Scientist: The target is a YkgJ family cysteine cluster protein from Azospirillum: MGEAKRQTGRTKRIVVGTCSGCTLCCVVPAIEEFQKPPFSHCLQICDAGCAIHRAEERPEVCSGFRCRYIQAHEYGSDERHILPHPLQAGAYAFEPLDSGLMVLCVDPARPYAWKETSLVPFLATFVEAGFTLHIVDRGYNFPLRTLDHLGEIVARDYVEGARLMGKPPNIPGYIGSVRDV

The starting minibinder is: MSIAEKIIEKLEKIIEKIEEKGGSAKMEVEELEPEDEDEPSEVIEVMLKDKNGRIKFVEFFFIRKDERVSALPFSFSSGEDVLEFLDEKLKKL

Here is the predicted structure of the unmutated complex.
């Protein structure tokens, strides 16, 4: 077993600024072309990520997508200094084009992990700037525009609350575009 | 005092006022190792909560060695504009 020599000992599988084998954006969205439901395994996932990443038949929802973490590192923005890697955070964020929205897509296997990371203050700055947030988690989409509501989402399991209230799941069909489900 | 020290000092006064009202705050300062002069050398994160635990203010300040400052999500023309912004926030407390 290799031992960490510095900050990378527990995160040695992550290369800063790269996907590092993260497939969260392959699991979370629905993909109509494959009849893939949201929050389900995509059959194109392989050891290195998406097996059809550069293939001509790849769905439009998948092509060209970059989560906010990857985008920040590719553009060299200051955000790269505060955004956690999605494998560490259990979630990824992105801004749909021309929308005024910021979307957080939560890993259904680790639904609470992001709440202990710098994603919370990061998302809060977008609420302060007037963005609408969408927290997409385990079959639900929680739109919000206030810091109070963000704080309530962070402090509680809103998915379990919605289930107890008998509310049906409400997942948009895609996380990387503005198309409806 | 450096612009970073001035920002921290004003944030400490804001935090003190929030805590007097029963709120809480977290401020983290992280030193970075920039590859060139255009990259920040220091990040300041602050989050303020009221007495009910509700988030009331969040900001990140990215400070460069030549004392230029950027922030999330708002833009400031200078470090002096950041200090003025913080003074205005303190007055409203």
């Amino acid at each position: 077993m290799g031992e960490a020599k510095r900050q990378t000992g527990r995160t040695k599988r992550i290369v800063v600024g790269t996907c590092s084998g993260c497939t969260l954006c392959c699991v979370v969205p629905a993909i109509e072309e494959f009849q893939k439901p949201p929050f389900s395994h995509c059959l194109q996932i392989c050891d290195a990520g998406c097996a059809i990443h550069r293939a001509e038949e790849r769905p439009e929802v998948c092509s060209g997508f970059r989560c906010r973490y990857i985008q920040a590192h590719e553009y060299g923005s200051d955000e790269r200094h505060i955004l956690p890697h999605p494998l560490q955070a259990g979630a990824y964020a992105f801004e749909p084009l021309d929308s005024g929205l910021m979307v957080l897509c939560v890993d259904p296997a680790r639904p609470y992990a992001w709440k202990e990371t710098s994603l919370v203050p990061f998302l809060a700055t977008f609420v302060e700037a007037g963005f609408t947030l969408h927290i997409v988690d385990r079959g639900y989409n929680f739109p919000l525009r206030t810091l109070d509501h963000l704080g309530e989402i962070v402090a509680r399991d809103y998915v379990e609350g919605a289930r107890l209230m008998g509310k049906p799941p409400n997942i948009p069909g895609y996380i990387g575009s503005v198309r409806d489900v | 005092m450096s612009i970073a020290e001035k920002i921290i000092e004003k944030l400490e006064k804001i935090i003190e006022k929030i805590e007097e009202k029963g709120g809480s705050a977290k401020m983290e300062v992280e030193e970075l190792e920039p590859e060139d002069e255009d990259e920040p050398s220091e990040v300041i994160e602050v989050m303020l909560k009221d007495k009910n635990g509700r988030i009331k203010f969040v900001e990140f300040f990215f400070i460069r060695k030549d004392e230029r400052v950027s922030a999330l999500p708002f833009s400031f023309s200078s470090g002096e504009d950041v200090l003025e912004f913080l003074d205005e926030k303190l007055k409203k407390l």

Colleague: All structures and binding outcomes here are computed predictions, and none has been measured.

Scientist: True or false: the binder edits K13→E, R54→K and A71→G strengthen binding.

Colleague: False; predicted binding weakens, so the starting design remains the incumbent. Loop residue R54 only grazes the target's D148, whereas lysine packs against it and forms a salt bridge. That looks helpful, so the cost may lie elsewhere. Positions 13 and 71 make no steady target contact, but glycine could loosen strand 4.

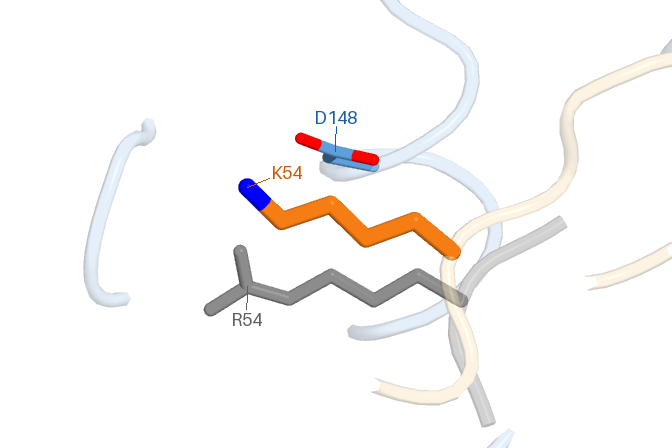
R54→K beside the target's D148, with the old side chain gray, the new one orange and target residues blue. Here and below, any dashes link polar atoms that lie close in one sampled model; the text goes by what most predictions agree on, which may be fewer bonds.

Scientist: Is the effect of F57→I, V58→I and S70→D positive, negative or null?

Colleague: Strongly negative, with no reliable binding mode predicted. In strand 3, F57 has only marginal contacts, but V58 rests on the target's P121, A124 and T125. S70, in strand 4, hydrogen-bonds to the target's D78, which an aspartate could repel. The edits can't be separated.

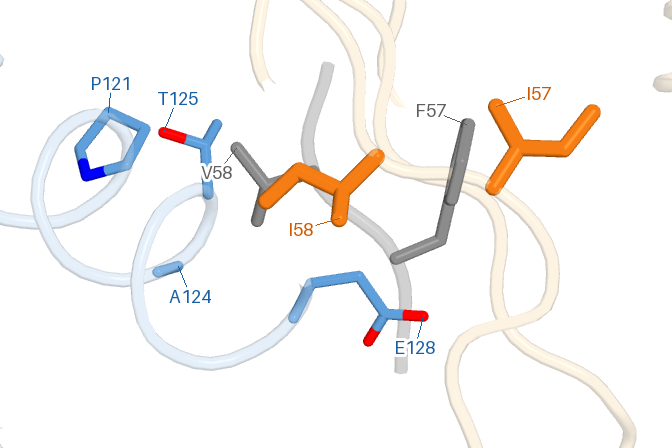
V58→I and F57→I with the target's P121, A124, T125 and E128.

Scientist: M47→S with V58→R: keep or toss?

Colleague: Toss; predicted binding falls sharply, and the model can't place the binder reliably. M47, in strand 2, and V58 both cover the target's P121. Serine offers little nonpolar surface, while arginine brings bulk and charge to a spot a small hydrophobe fills.

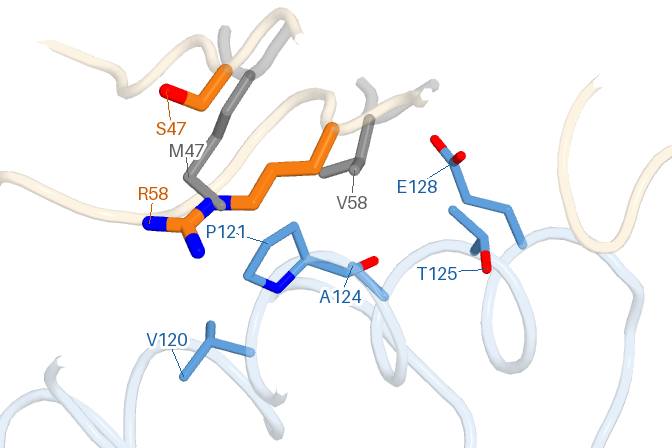
V58→R and M47→S with the target's V120, P121, A124, T125 and E128.

Scientist: True or false: E30→L with R54→K strengthens binding.

Colleague: True, predicted binding improves, making this the incumbent. K54 again pairs with the target's D148. In strand 1, L30 brushes the target's G9, R13 and H81, where glutamate had no steady contact. The binder also shifts, adding M47 against the target's V120 and P73 against its E128. Since R54→K also appears in a losing step, the salt bridge alone doesn't guarantee a gain.

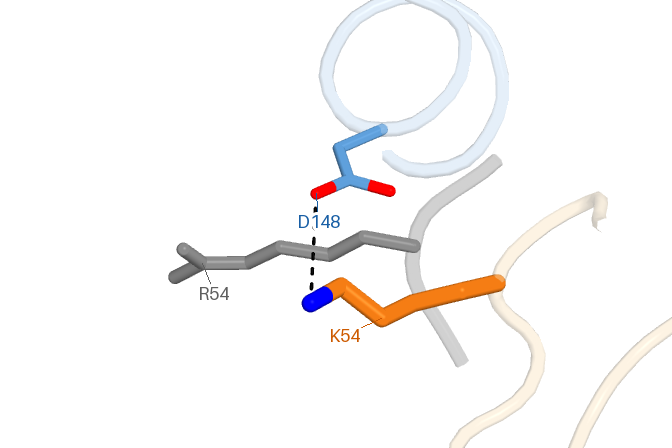
R54→K with the target's D148.

Scientist: Are E31→D and R64→G positive, negative or null together?

Colleague: Very negative in the prediction, which yields no convincing complex. E31, in strand 1, forms a salt bridge with the target's R10, and R64, in strand 3, forms one with its D78. The shorter aspartate may not reach, and glycine has no side chain to offer.

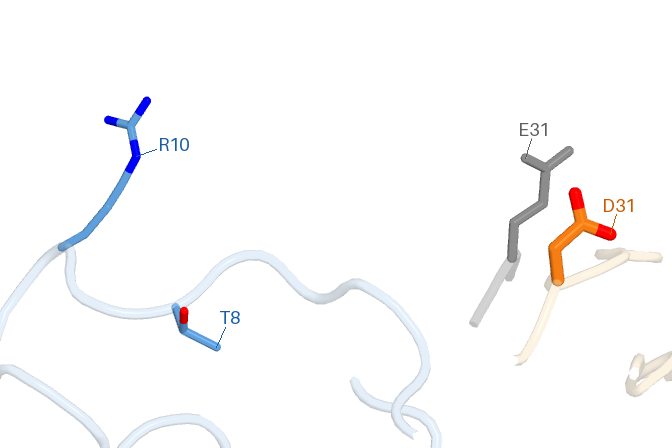
E31→D with the target's T8 and R10.

Scientist: Keep or toss K26→Y with R64→Y?

Colleague: Toss; modelled binding is much worse, with no dependable placement. K26, in strand 1, only skims the target's Q7, while tyrosine at 64 gives up the charge that pairs with its D78. Both steps removing R64 fare badly, suggesting that bridge matters, though neither isolates it.

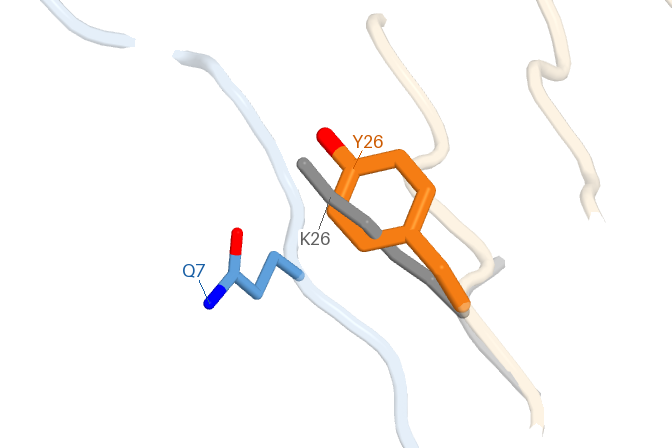
K26→Y near the target's Q7, with the variant laid onto the earlier design's pose.

Scientist: True or false: E12→R, E16→G and V58→R improve binding.

Colleague: False; predicted binding drops steeply, leaving the docking uncertain. E12→R turns a salt bridge with the target's R6 into possible repulsion. E16 has no steady target contact, but glycine could destabilize helix 1. Arginine again replaces the valine resting on the target's P121 and A124.

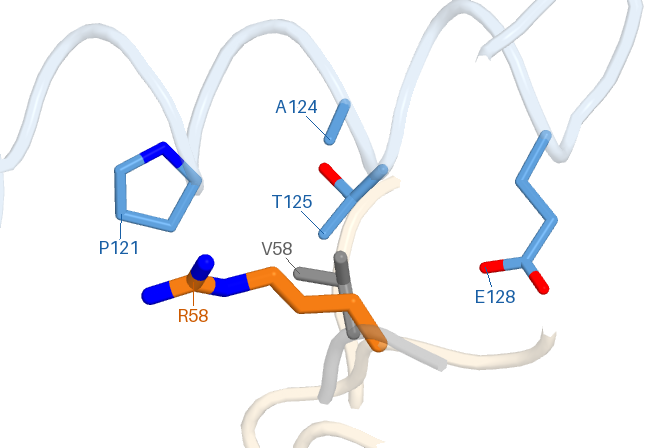
V58→R with the target's P121, A124, T125 and E128.

Scientist: Positive, negative or null for E31→Y with F60→A?

Colleague: Heavily negative, and no trustworthy complex is predicted. From strand 3, F60 spans the target's I82, P121, F122 and T125, so alanine probably leaves a cavity in that largely hydrophobic patch. Tyrosine at 31 also forfeits the salt bridge to the target's R10.

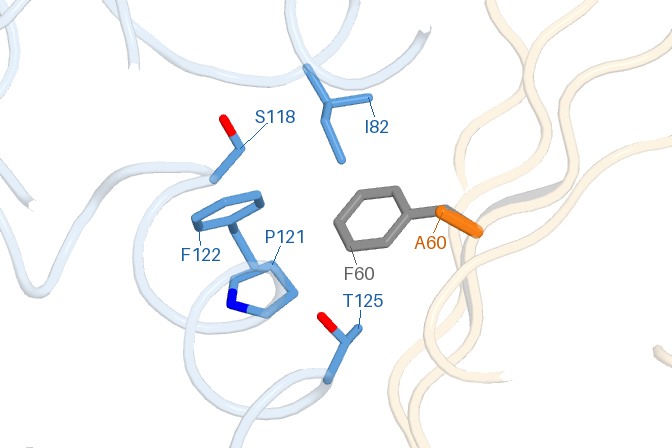
F60→A with the target's I82, S118, P121, F122 and T125.

Scientist: V43→S and M47→I, both in strand 2: keep or toss?

Colleague: Toss; predicted binding worsens. Serine loses valine's light touch on the target's H81 and I82. Isoleucine holds the target's P121 but loses V120, perhaps lacking methionine's reach. Despite new packing elsewhere, K54's salt bridge disappears.

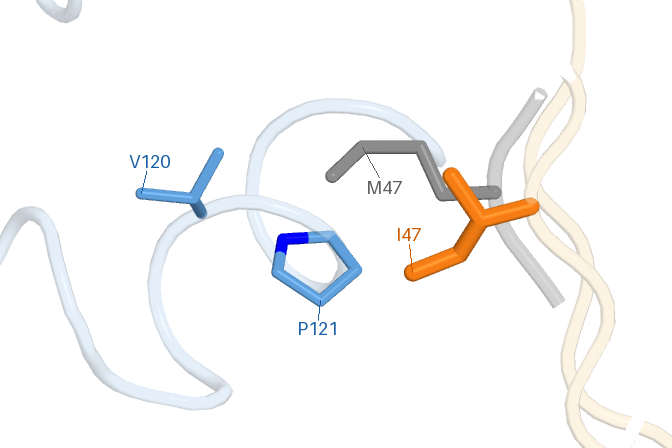
M47→I with the target's V120 and P121.

Scientist: True or false: A25→L with I55→A tightens binding.

Colleague: False; it is predicted to weaken. L25, in strand 1, adds only a glancing contact with the target's R6. Loop residue I55 packs against the target's L147, which alanine hardly reaches. The neighbouring K54 loses its salt bridge too, so I55 may help seat this loop.

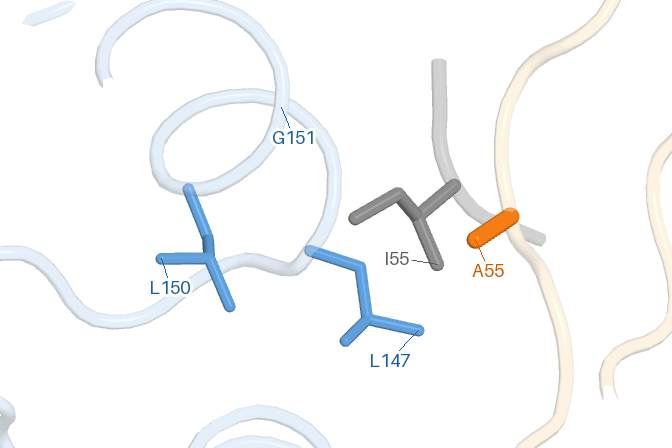
I55→A with the target's L147, L150 and G151.

Scientist: Are the loop edits E33→D and F74→H positive, negative or null?

Colleague: Positive in the prediction, giving a new incumbent. Neither position steadily touches the target before or after, so direct contacts don't explain it. Elsewhere, the binder's S24 packs against the target's K5, and its A25 gains a backbone hydrogen bond to that residue.

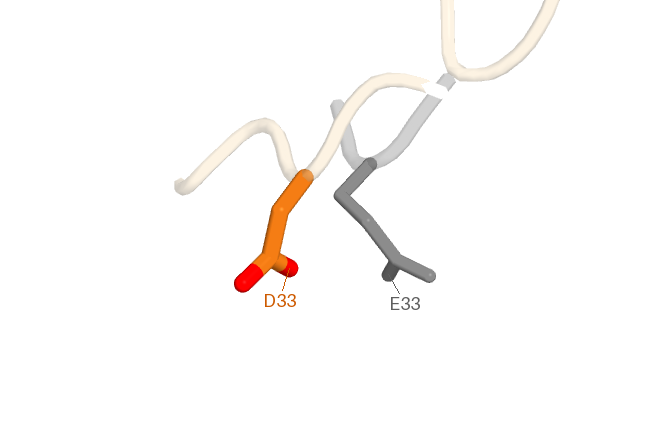
E33→D, with no target residue close enough to draw.

Scientist: Keep or toss M27→L with H74→Y?

Colleague: Toss; computed binding declines. In strand 1, M27 makes backbone hydrogen bonds with the target's Q7 and G9. Leucine has the same backbone atoms, yet those bonds vanish as the binder shifts, along with helix 1's packing on the target's R6. Y74 merely grazes the target's E128.

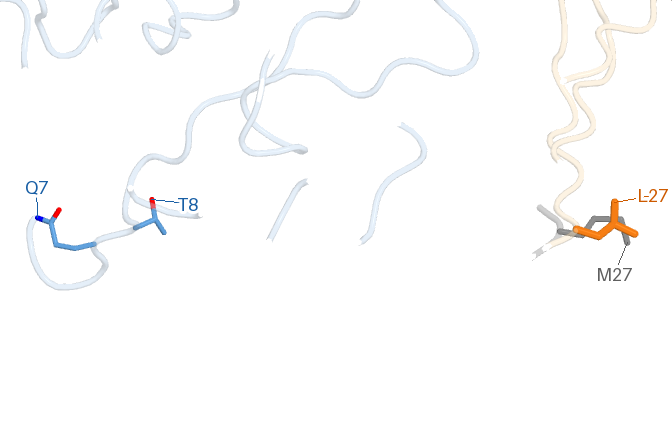
M27→L with the target's Q7 and T8.

Scientist: True or false: L32→F, V43→F and E45→L strengthen binding.

Colleague: False; predicted binding is far weaker, with no settled arrangement. L32, in strand 1, and V43 both lie by the target's H81, where two phenylalanines may crowd each other. Leucine at 45, in strand 2, can't reproduce glutamate's hydrogen bond to the target's S118.

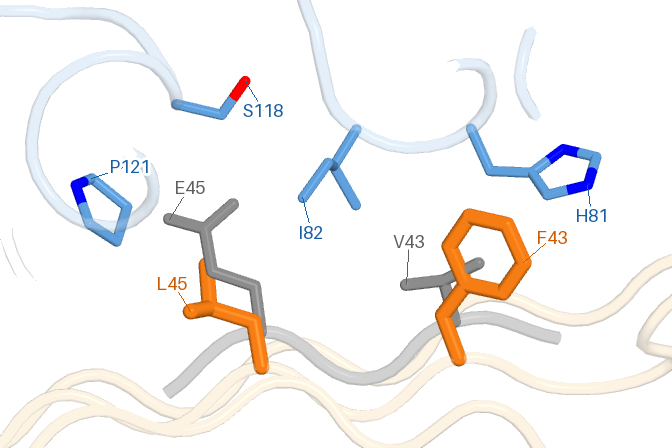
E45→L and V43→F with the target's H81, I82, S118 and P121.

Scientist: Is the effect of K13→E, E19→K and E59→A positive, negative or null?

Colleague: Positive, as modelled, and this becomes the incumbent. The contacts explain little: E19, in helix 1, loses its salt bridge to the target's R6, and A25 loses backbone hydrogen bonds, while L72 gains packing on the target's T125. Positions 13 and 59 make no steady contact. E59 lies near the target's E128 in the starting design, so alanine may relieve some repulsion.

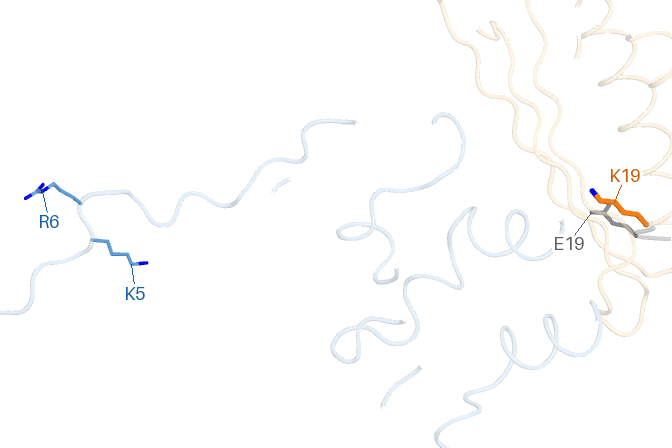
E19→K with the target's K5 and R6.

Scientist: I55→F with F62→R: keep or toss?

Colleague: Toss; predicted binding suffers badly, and no credible complex emerges. F62, in strand 3, packs against the target's D78 and I82. Arginine might pair with the aspartate but would cover the isoleucine poorly. Phenylalanine at 55 may also fit badly beside the target's L147.

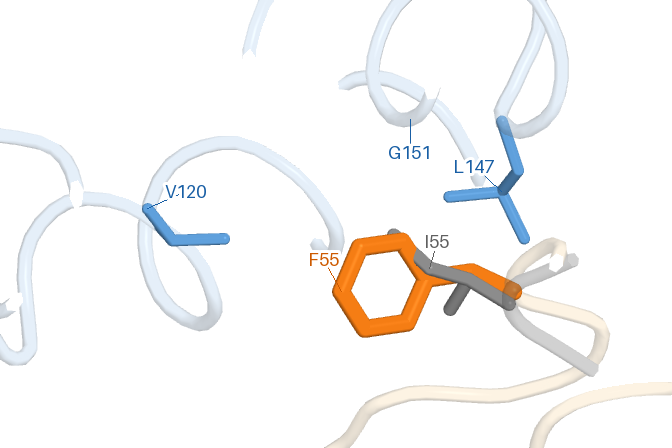
I55→F with the target's V120, L147 and G151.

Scientist: True or false: E45→Y, L48→E and V58→F improve binding.

Colleague: False; predicted binding is much weaker. F58 reaches further than valine, adding the target's E128 and L147, but the binder shifts, and I55 moves from the target's L147 to L150. Hydrogen bonds from binder positions 45 and 70 to the target's S118 and D78 disappear. Position 48, in strand 2, has no steady target contact, though a charge there could disturb the fold.

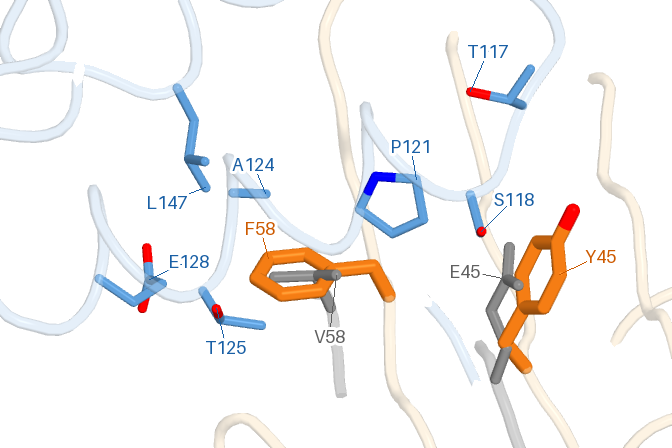
V58→F and E45→Y with the target's T117, S118, P121, A124, T125, E128 and L147.

Scientist: Positive, negative or null for M47→R with L72→T?

Colleague: Strongly negative, by prediction. R47 retains the target's P121 but loses V120. In strand 4, T72 trades leucine's packing on the target's T125 for a hydrogen bond to its E79 and contact with F122. The binder shifts, F60 loses the target's F122, and E45 loses its contacts. The new polar bonding apparently can't repay the disrupted packing.

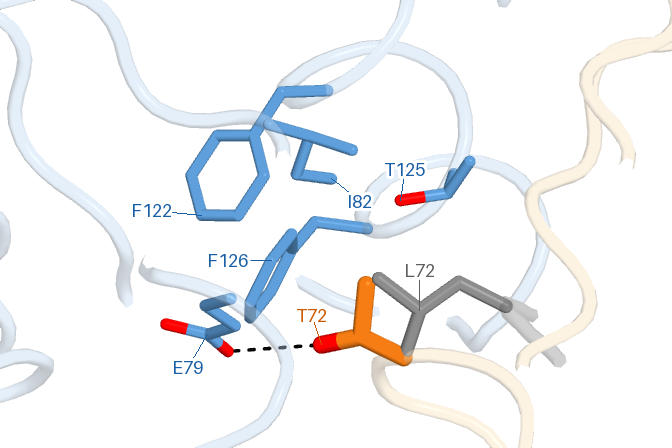
L72→T with the target's E79, I82, F122, T125 and F126.

Scientist: Keep or toss L32→I with E39→F?

Colleague: Toss; predicted binding worsens. Isoleucine preserves the packing on the target's H81. In the loop, F39 lies against the target's R80 and H81 but sacrifices glutamate's salt bridge to R80, which is plausibly worth more.

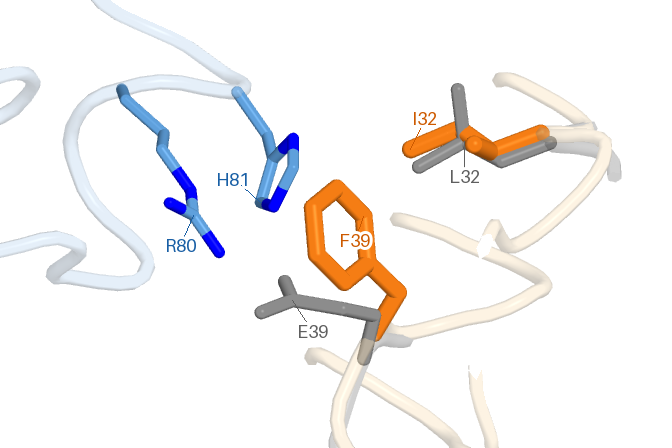
E39→F and L32→I with the target's R80 and H81.

Scientist: Which design is best overall?

Colleague: The incumbent carrying K13→E, E19→K, E30→L, E33→D, R54→K, E59→A and F74→H. It is predicted to bind far better than the start, with a confidently modelled interface: MSIAEKIIEKLEEIIEKIKEKGGSAKMEVLELDPEDEDEPSEVIEVMLKDKNGKIKFVAFFFIRKDERVSALPHSFSSGEDVLEFLDEKLKKL

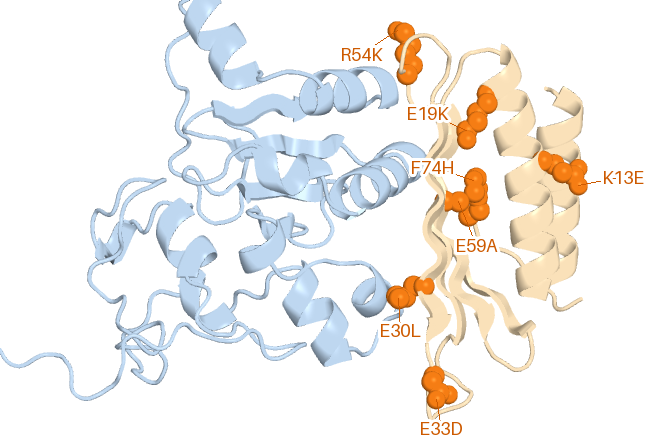
The final complex, with the target pale blue, the binder pale orange and side chains differing from the start as orange spheres.

Scientist: What does this target want from a binder?

Colleague: The predictions favor a hydrophobic sheet face against its helices, although grouped edits leave each position's role an inference. On the binder, that means aromatic F60 and F62 over the target's I82, compact V58 and flexible M47 around its P121, and aliphatic L32, I55 and L72 against its H81, L147 and T125, respectively.

Around that core, they favor complementary polar groups: binder E39 for the target's R80, K54 for D148, R64 and S70 for D78, and E45 for S118. They disfavor shrinking the core side chains or putting charges among them, enlarging position 58, and trading the surrounding salt bridges and hydrogen bonds for bulk. The predicted gains come from edits at the margins that leave the core intact.